The target is an RNA polymerase sigma-70 region 2 domain-containing protein from Planococcaceae.

Target sequence: MTIDEKLMTGILNREEQALSELYDRYHRILWNIARQNNPDQSVCEQLVTHVFRTVWTKPQDFMQNRKLLAMLIECCQSQNMISTNKI

Starting nanobody, numbered sequentially along the chain: DVQLVESGGGLVQAGGSLRLSCAASGFTSRFSDMYWGRQAPGKGREWVSGISWFGGITAYAKSVKGRFTISRDNAKNTLYLQMNNLKPEDTALYYCARESILEGGVLYWGQGTQVTVSS

This is the structural model for those sequences.
């Protein structure tokens, strides 16, 4: 069983540490992907947030016979987000 | 499992500095937007500063902008507030707060640390 498969199994079982380890593996790559298409850091943060929230809420969608990183990137690139400014 | 414990408060003369810490525990702390708030005696709660879970966006209340700096250290699971050029009106109970990005709308609060600025 690959590390990615173990992490997704943990996430399916609602183990937040598994999500934290998934973050450690992939957040920099996902950030770089978001930045390639978006100059606004707020939008990029929303895209990365959407990925990890979606993995947490719909983990089965990421447990296909495909590379996990590819599915994470597709999730990141499939969303339109609006720019926000924090006060 | 998630707990927030503030420290670093105390008595300081006007013009001085303090650094507040908020120690977080639990595996989900990195998936949280974090904030500092304060409450002066007899007053309502005032938002002071916030930092996004990703660490790229910070915000400050007008009354503290330029004097206070929020930061976080993910390795230590700790939120900080560096307070410079303190004024008597900064006297308050300072508390940290956390909102989970995973579950939305769930806000955790610490107990607070007292900051007293004398003239």
């Amino acid at each position: 069983m690959t590390i990615d498969e173990k992490l997704m199994t943990g996430i399916l079982n609602r183990e937040e540490q598994a999500l934290s380890e998934l973050y450690d593996r992939y957040h920099r790559i996902l950030w770089n992907i978001a930045r390639q298409n978006n100059p606004d850091q707020s939008v990029c943060e929303q895209l990365v947030t959407h990925v990890f929230r979606t993995v947490w809420t719909k983990p089965q969608d990421f447990m296909q016979n495909r590379k996990l990183l590819a599915m994470l990137i597709e999730c990141c690139q499939s969303q339109n987000m609006i720019s926000t400014n924090k006060i | 499992d998630v707990q927030l414990v503030e420290s670093g408060g105390g008595l300081v003369q006007a013009g001085g500095s303090l650094r507040l810490s908020c120690a977080a525990s639990g595996f989900t702390s990195r998936f949280s937007d974090m904030y500092w708030g304060r409450q002066a005696p007899g007053k309502g709660r005032e938002w002071v500063s916030g930092i996004s879970w990703f660490g790229g966006i910070t915000a400050y209340a007008k009354s503290v902008k330029g004097r206070f700096t929020i930061s976080r250290d993910n390795a230590k699971n700790t939120l900080y507030l560096q307070m410079n050029n303190l004024k008597p009106e900064d006297t308050a109970l300072y508390y940290c707060a956390r909102e989970s990005i995973l579950e939305g709308g769930v806000l955790y609060w610490g107990q607070g640390t007292q900051v007293t600025v004398s003239s």

All the structures and outcomes here are computed predictions, not measurements.

## T28S and F54P

If the binder takes on T28S and F54P, its engagement with the target will likely be severely impaired. In the starting design, our first reference, T28 in CDR1 hydrogen-bonds to target E16, while F54 in CDR2 rests against target Y23, W31, E45 and V48. The mutant cannot be placed reliably on the target. Proline removes the aromatic ring and constrains the backbone, making it a plausible culprit, but we cannot separate the two swaps.

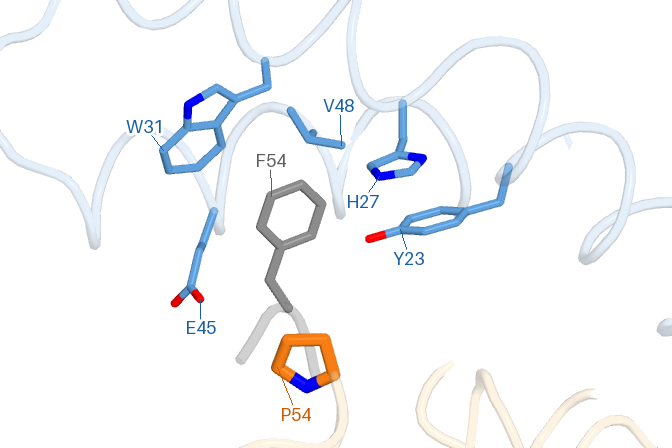
F54P near target Y23, H27, W31, E45 and V48, with the old side chain gray, the new one orange and target residues blue. Each close-up shows one of several predicted models, with close polar atoms joined by dashes; the discussion ignores those that don't recur across predictions.

## R30V

With R30V, affinity will probably decrease. This CDR1 arginine forms a salt bridge with target D24, hydrogen-bonds to the side chain and backbone of target S20, and lies against target Y23. Valine keeps only the Y23 contact, and binder T28 also stops packing against target E16. The site seems to call for arginine's reach and charged tip.

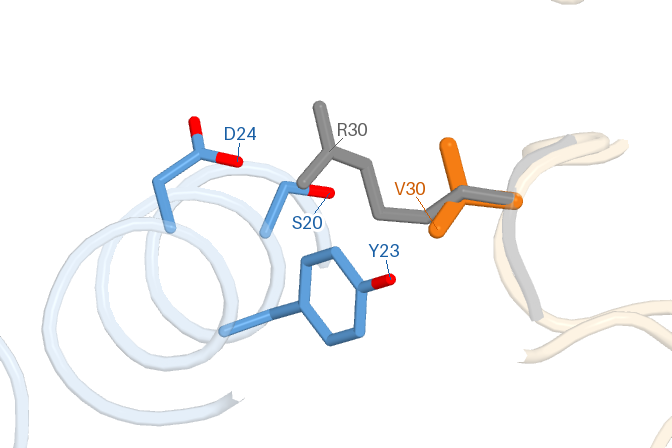
R30V beside target S20, Y23 and D24.

## F54G

With F54G installed, we expect an inferior binder. Glycine makes a backbone hydrogen bond to target E45 but gives up all the ring's packing against target Y23, W31, E45 and V48. That bond apparently cannot pay for uncovering a largely hydrophobic patch.

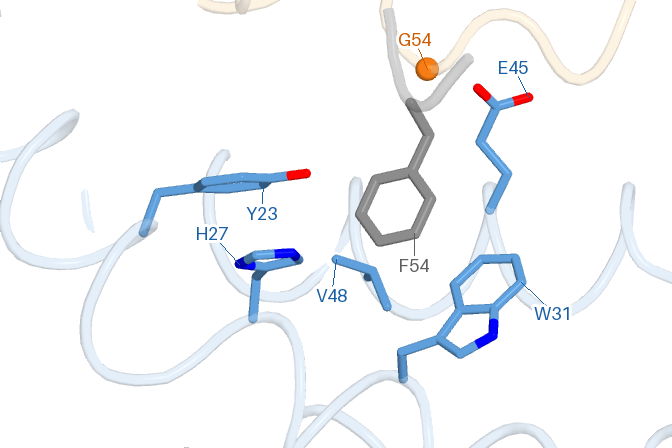
F54G with target Y23, H27, W31, E45 and V48.

## F27L

Predicted binding strength for the F27L mutant is higher than for the reference. Neither side chain at this CDR1 position touches the target consistently, so the effect is presumably indirect, perhaps through how the loop settles. Binder S29 gains a hydrogen bond to target E16, while binder T28 loses its packing there and binder R30 loses its bond to the backbone of target S20. This trade does not clearly explain the gain. We carry F27L forward in the new reference.

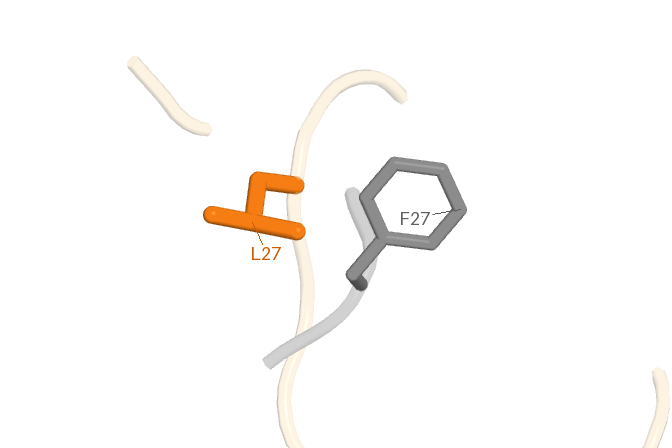
F27L, with the old binder laid onto the new pose and no target residue near enough to draw.

## I101Y and L102I

In the mutant with I101Y and L102I, the modelled hold on the target is much weaker. Both swaps fall in CDR3. In the reference, I101 touches target T49 and hydrogen-bonds through its backbone to target R53, while L102 nestles among target E16, L19 and W56. No dependable binding arrangement emerges for the mutant. Either tyrosine's bulk or isoleucine's branching near the backbone could spoil the fit.

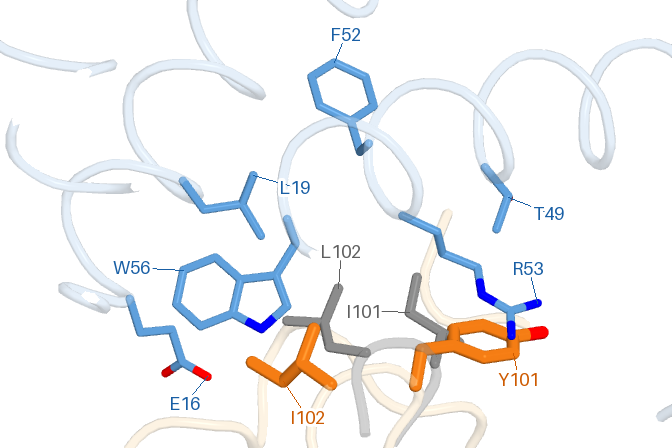
I101Y and L102I with target E16, L19, T49, F52, R53 and W56.

## D33E

For D33E, computed affinity is lower than the reference's. The CDR1 aspartate just grazes target I87, and glutamate makes no lasting contact. Charge is unchanged, which points to the extra length, but so faint a contact explains little.

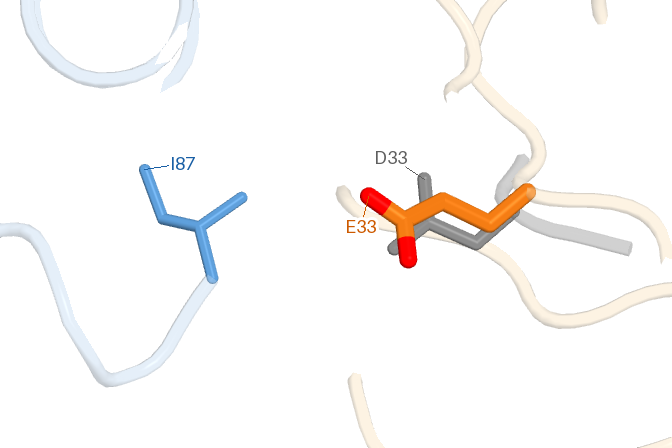
D33E and target I87.

## W53F and L102Y

If the binder takes on W53F and L102Y, engagement will likely suffer badly. In the reference, W53 in CDR2 lies against target Y23, T49 and F52 and hydrogen-bonds to T49. Phenylalanine's ring cannot donate that bond, and tyrosine brings a bigger, more polar group to leucine's place beside target L19 and W56. With no trustworthy pose for the mutant, we cannot divide the blame.

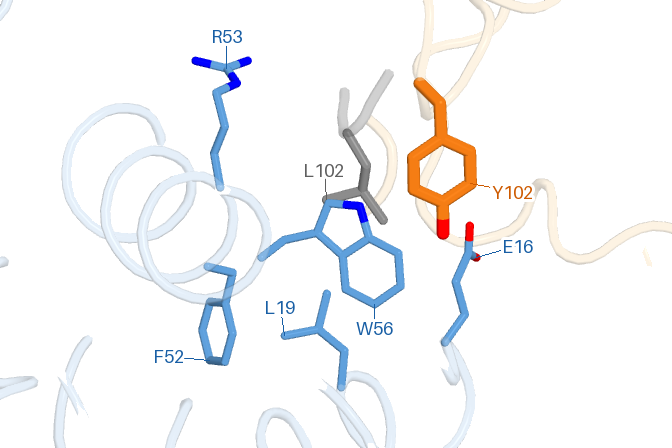
L102Y, with the mutant laid onto the earlier design's pose, beside target E16, L19, F52, R53 and W56.

## S52W

With S52W, affinity will probably fall sharply. The small CDR2 serine hydrogen-bonds to target E45. Tryptophan trades that bond for packing against target E45 and K86, and binder S29 loses its bond to target E16. Added surface seems a poor substitute for a hydroxyl well placed beside an acidic residue.

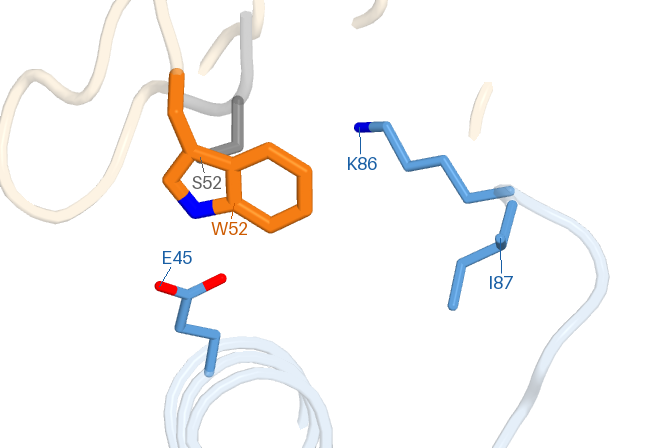
S52W near target E45, K86 and I87.

## I57L

With I57L installed, we expect a roughly equivalent binder. This CDR2 isoleucine leans on target S42 and E45. Leucine does too, while also reaching target Q41 and making a backbone hydrogen bond to E45. Extra contacts need not mean a better design, and the reference keeps I57.

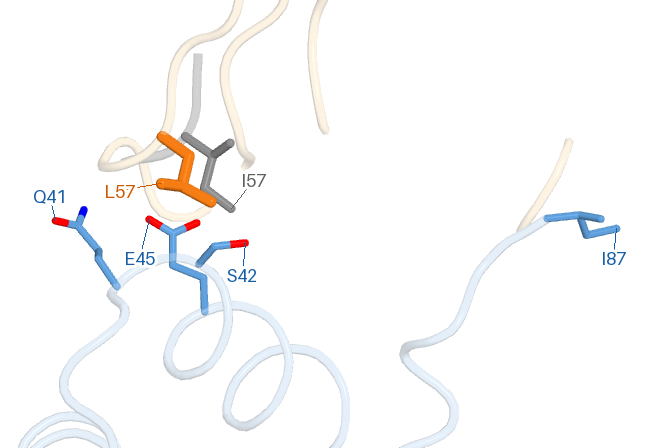
I57L with target Q41, S42, E45 and I87.

## G50Y and L102H

Predicted binding strength with G50Y and L102H is far below the reference's. G50 in CDR2 only brushes target I87, whereas binder L102 sits against target E16, L19 and W56. The mutant's placement is too uncertain to read contacts from. Tyrosine may crowd CDR2, and polar histidine may suit leucine's greasy neighbors poorly. Isoleucine, tyrosine and histidine at binder position 102 all accompany large losses, but always alongside another swap.

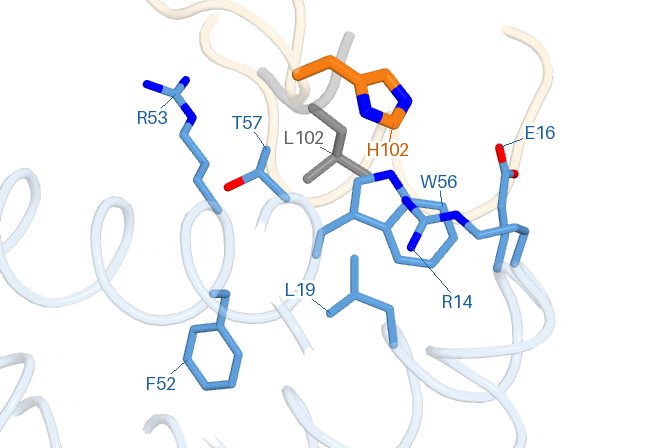
L102H among target R14, E16, L19, F52, R53, W56 and T57.

## F54L

In the F54L mutant, the modelled hold on the target is stronger. Leucine keeps phenylalanine's contacts with target Y23, E45 and V48 and lets go of W31. Meanwhile, binder R30 regains its hydrogen bond to the backbone of target S20. Taken with the glycine mutant, this suggests that the patch needs hydrophobic cover, and that leucine supplies it with a better fit than the ring. F54L joins F27L in the reference.

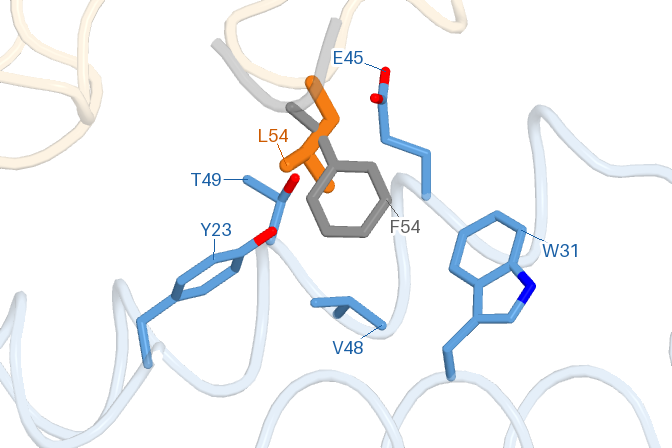
F54L beside target Y23, W31, E45, V48 and T49.

## G50V

For G50V, computed affinity comes out below the reference's. Glycine's glancing contact with target I87 disappears, and valine finds no stable partner on the target. The contacts hardly account for the loss; perhaps the binder has little room for a side chain here.

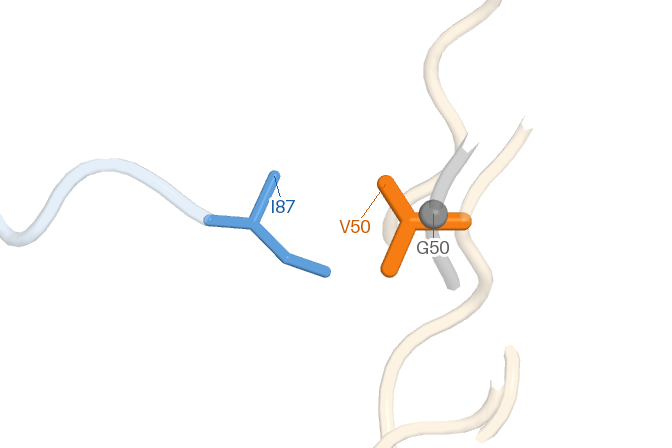
G50V and target I87.

## S29L and W53Q

If the binder takes on S29L and W53Q, engagement will likely be greatly impaired. In the reference, S29 in CDR1 hydrogen-bonds to target E16, and binder W53 presses on target Y23 and T49, bonding to the latter. The mutant has no convincing docked position. Leucine lacks serine's hydroxyl, and glutamine, though able to hydrogen-bond, lacks tryptophan's broad face. Either change could contribute.

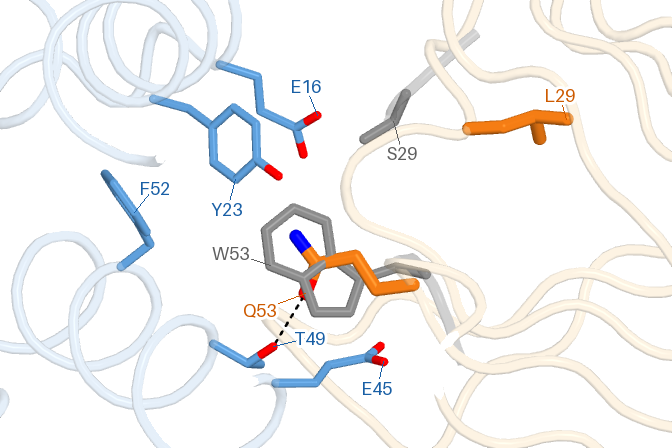
S29L and W53Q with target E16, Y23, E45, T49 and F52.

## G56D

With G56D, affinity will probably drop steeply. This CDR2 glycine offers a backbone hydrogen bond to target E45. Aspartate loses it and puts a negative charge beside that glutamate, so repulsion is a likely cause. Farther away, binder I101 gains packing against target T49, but binder R30 and L102 lose theirs against target S20 and E16, respectively.

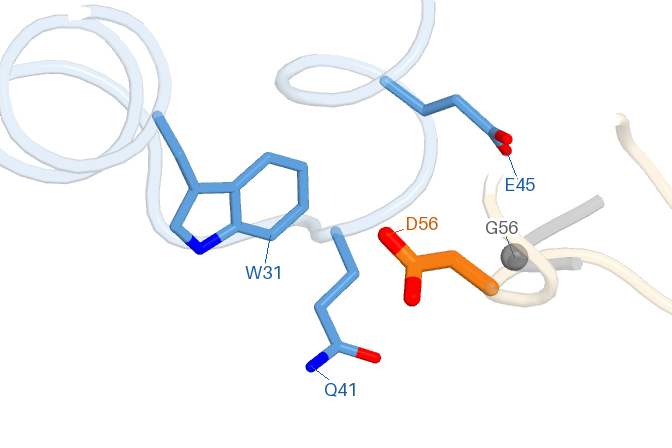
G56D near target W31, Q41 and E45.

## S29F and G104P

With S29F and G104P installed, we expect a superior binder. Phenylalanine gives up serine's hydrogen bond to target E16 and makes no persistent contact. In CDR3, proline settles against target R53, where glycine had no regular partner. Binder W53 also picks up target V48, and binder I101 packs against target T49. Proline may steady the loop in a useful shape, but neither swap is tested alone, so the credit belongs to the pair. Both enter the reference.

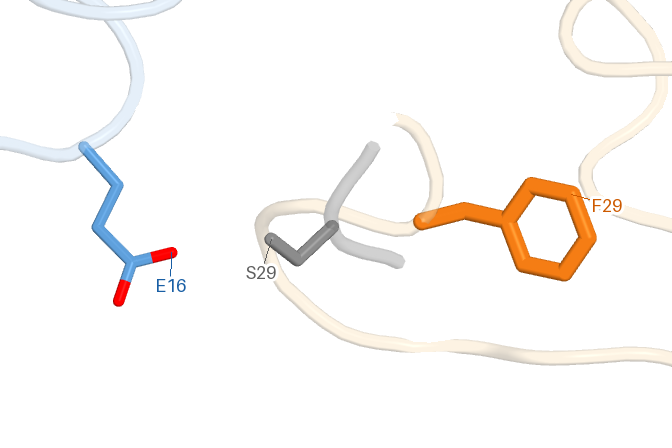
S29F and target E16.

## G56S

Predicted binding strength for G56S is about level with the reference. Glycine bonds to target E45 through its backbone, and serine also hydrogen-bonds to that residue. A small neutral side chain thus seems acceptable, which supports charge as aspartate's problem. The reference keeps G56.

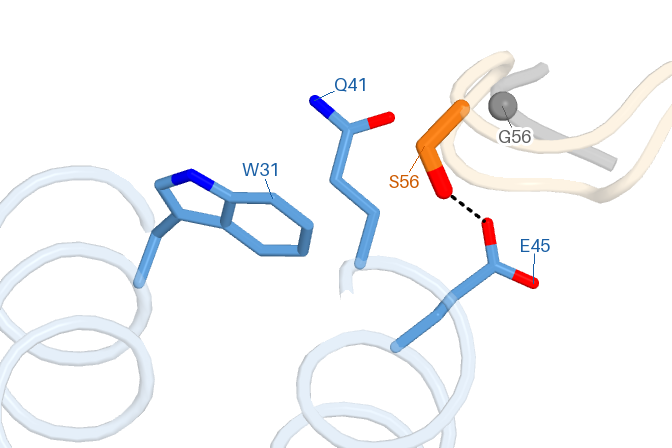
G56S near target W31, Q41 and E45.

## Y35W

In the Y35W mutant, the modelled hold is essentially unchanged. The CDR1 tyrosine rests on target I87, while tryptophan has no sustained contact. Binder A59 also loses target I87, and binder W53 loses target V48. These contacts appear to be dispensable here, but with nothing gained, Y35 stays.

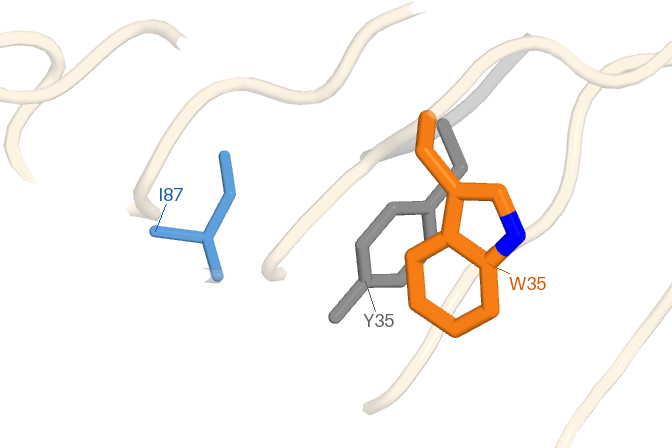
Y35W and target I87.

## S52F

For S52F, computed affinity is far lower than the reference's. Serine hydrogen-bonds to target E45 and touches target I87; phenylalanine touches both but forms no bond. Binder D33 also parts from target I87, and binder W53 from target V48. As with tryptophan, a bulky ring seems both to cost the polar link and to disturb its neighbors.

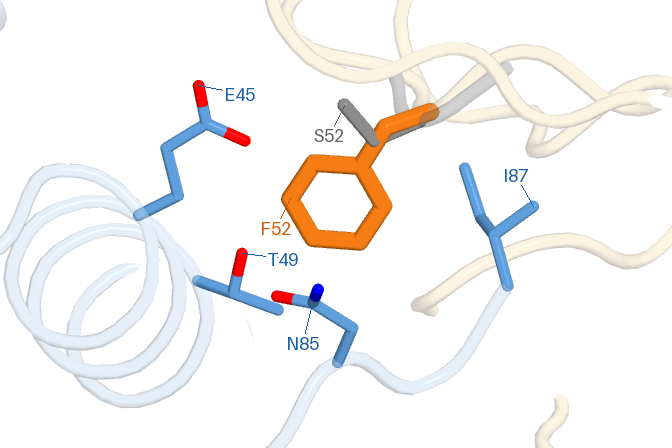
S52F with target E45, T49, N85 and I87.

## W53F

If the binder takes on W53F alone, engagement will likely be much poorer. Tryptophan spans target Y23, V48, T49 and F52 and hydrogen-bonds to T49. Phenylalanine retains only the packing against T49, so the indole's size and its NH group probably both matter. This swap could have been enough to sink the earlier pairing with L102Y, though the reference has since changed.

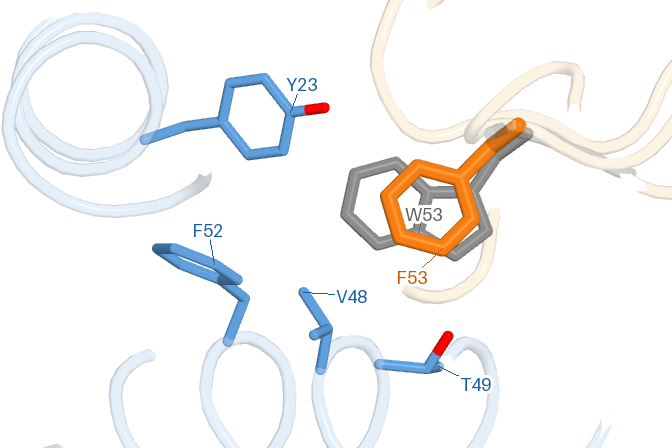
W53F beside target Y23, V48, T49 and F52.

## What this target wants

The best design in the series carries F27L, S29F, F54L and G104P. It is predicted to bind far better than the start, and its interface is modelled with confidence.

Its sequence: DVQLVESGGGLVQAGGSLRLSCAASGLTFRFSDMYWGRQAPGKGREWVSGISWLGGITAYAKSVKGRFTISRDNAKNTLYLQMNNLKPEDTALYYCARESILEPGVLYWGQGTQVTVSS

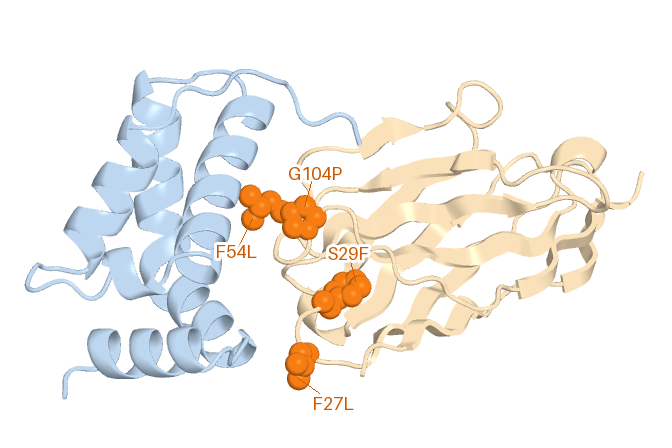
The whole final complex, with the target pale blue, the binder pale orange and side chains that differ from the start as orange spheres.

The predictions favor a CDR2 closely fitted around target Y23, E45, V48 and T49. On the binder, that means a small hydrogen-bonding serine at 52, tryptophan at 53 and hydrophobic cover at 54, where leucine does best. They favor glycine at 50, and accept glycine or serine at 56 and isoleucine or leucine at 57.

In CDR1, they favor arginine at 30 to meet target S20 and D24, leucine at 27, and aspartate over glutamate at 33. Binder F31, never varied, covers target L19, S20 and Y23. In CDR3, they favor aliphatic I101 against target T49 and L102 against target L19 and W56, plus P104 against target R53 in company with binder F29, though all of that evidence comes from paired swaps.

They argue against bulky rings at binder position 52, a smaller residue at 53, a missing side chain at 54, a short hydrophobic residue at 30, and a negative charge at 56, next to target E45.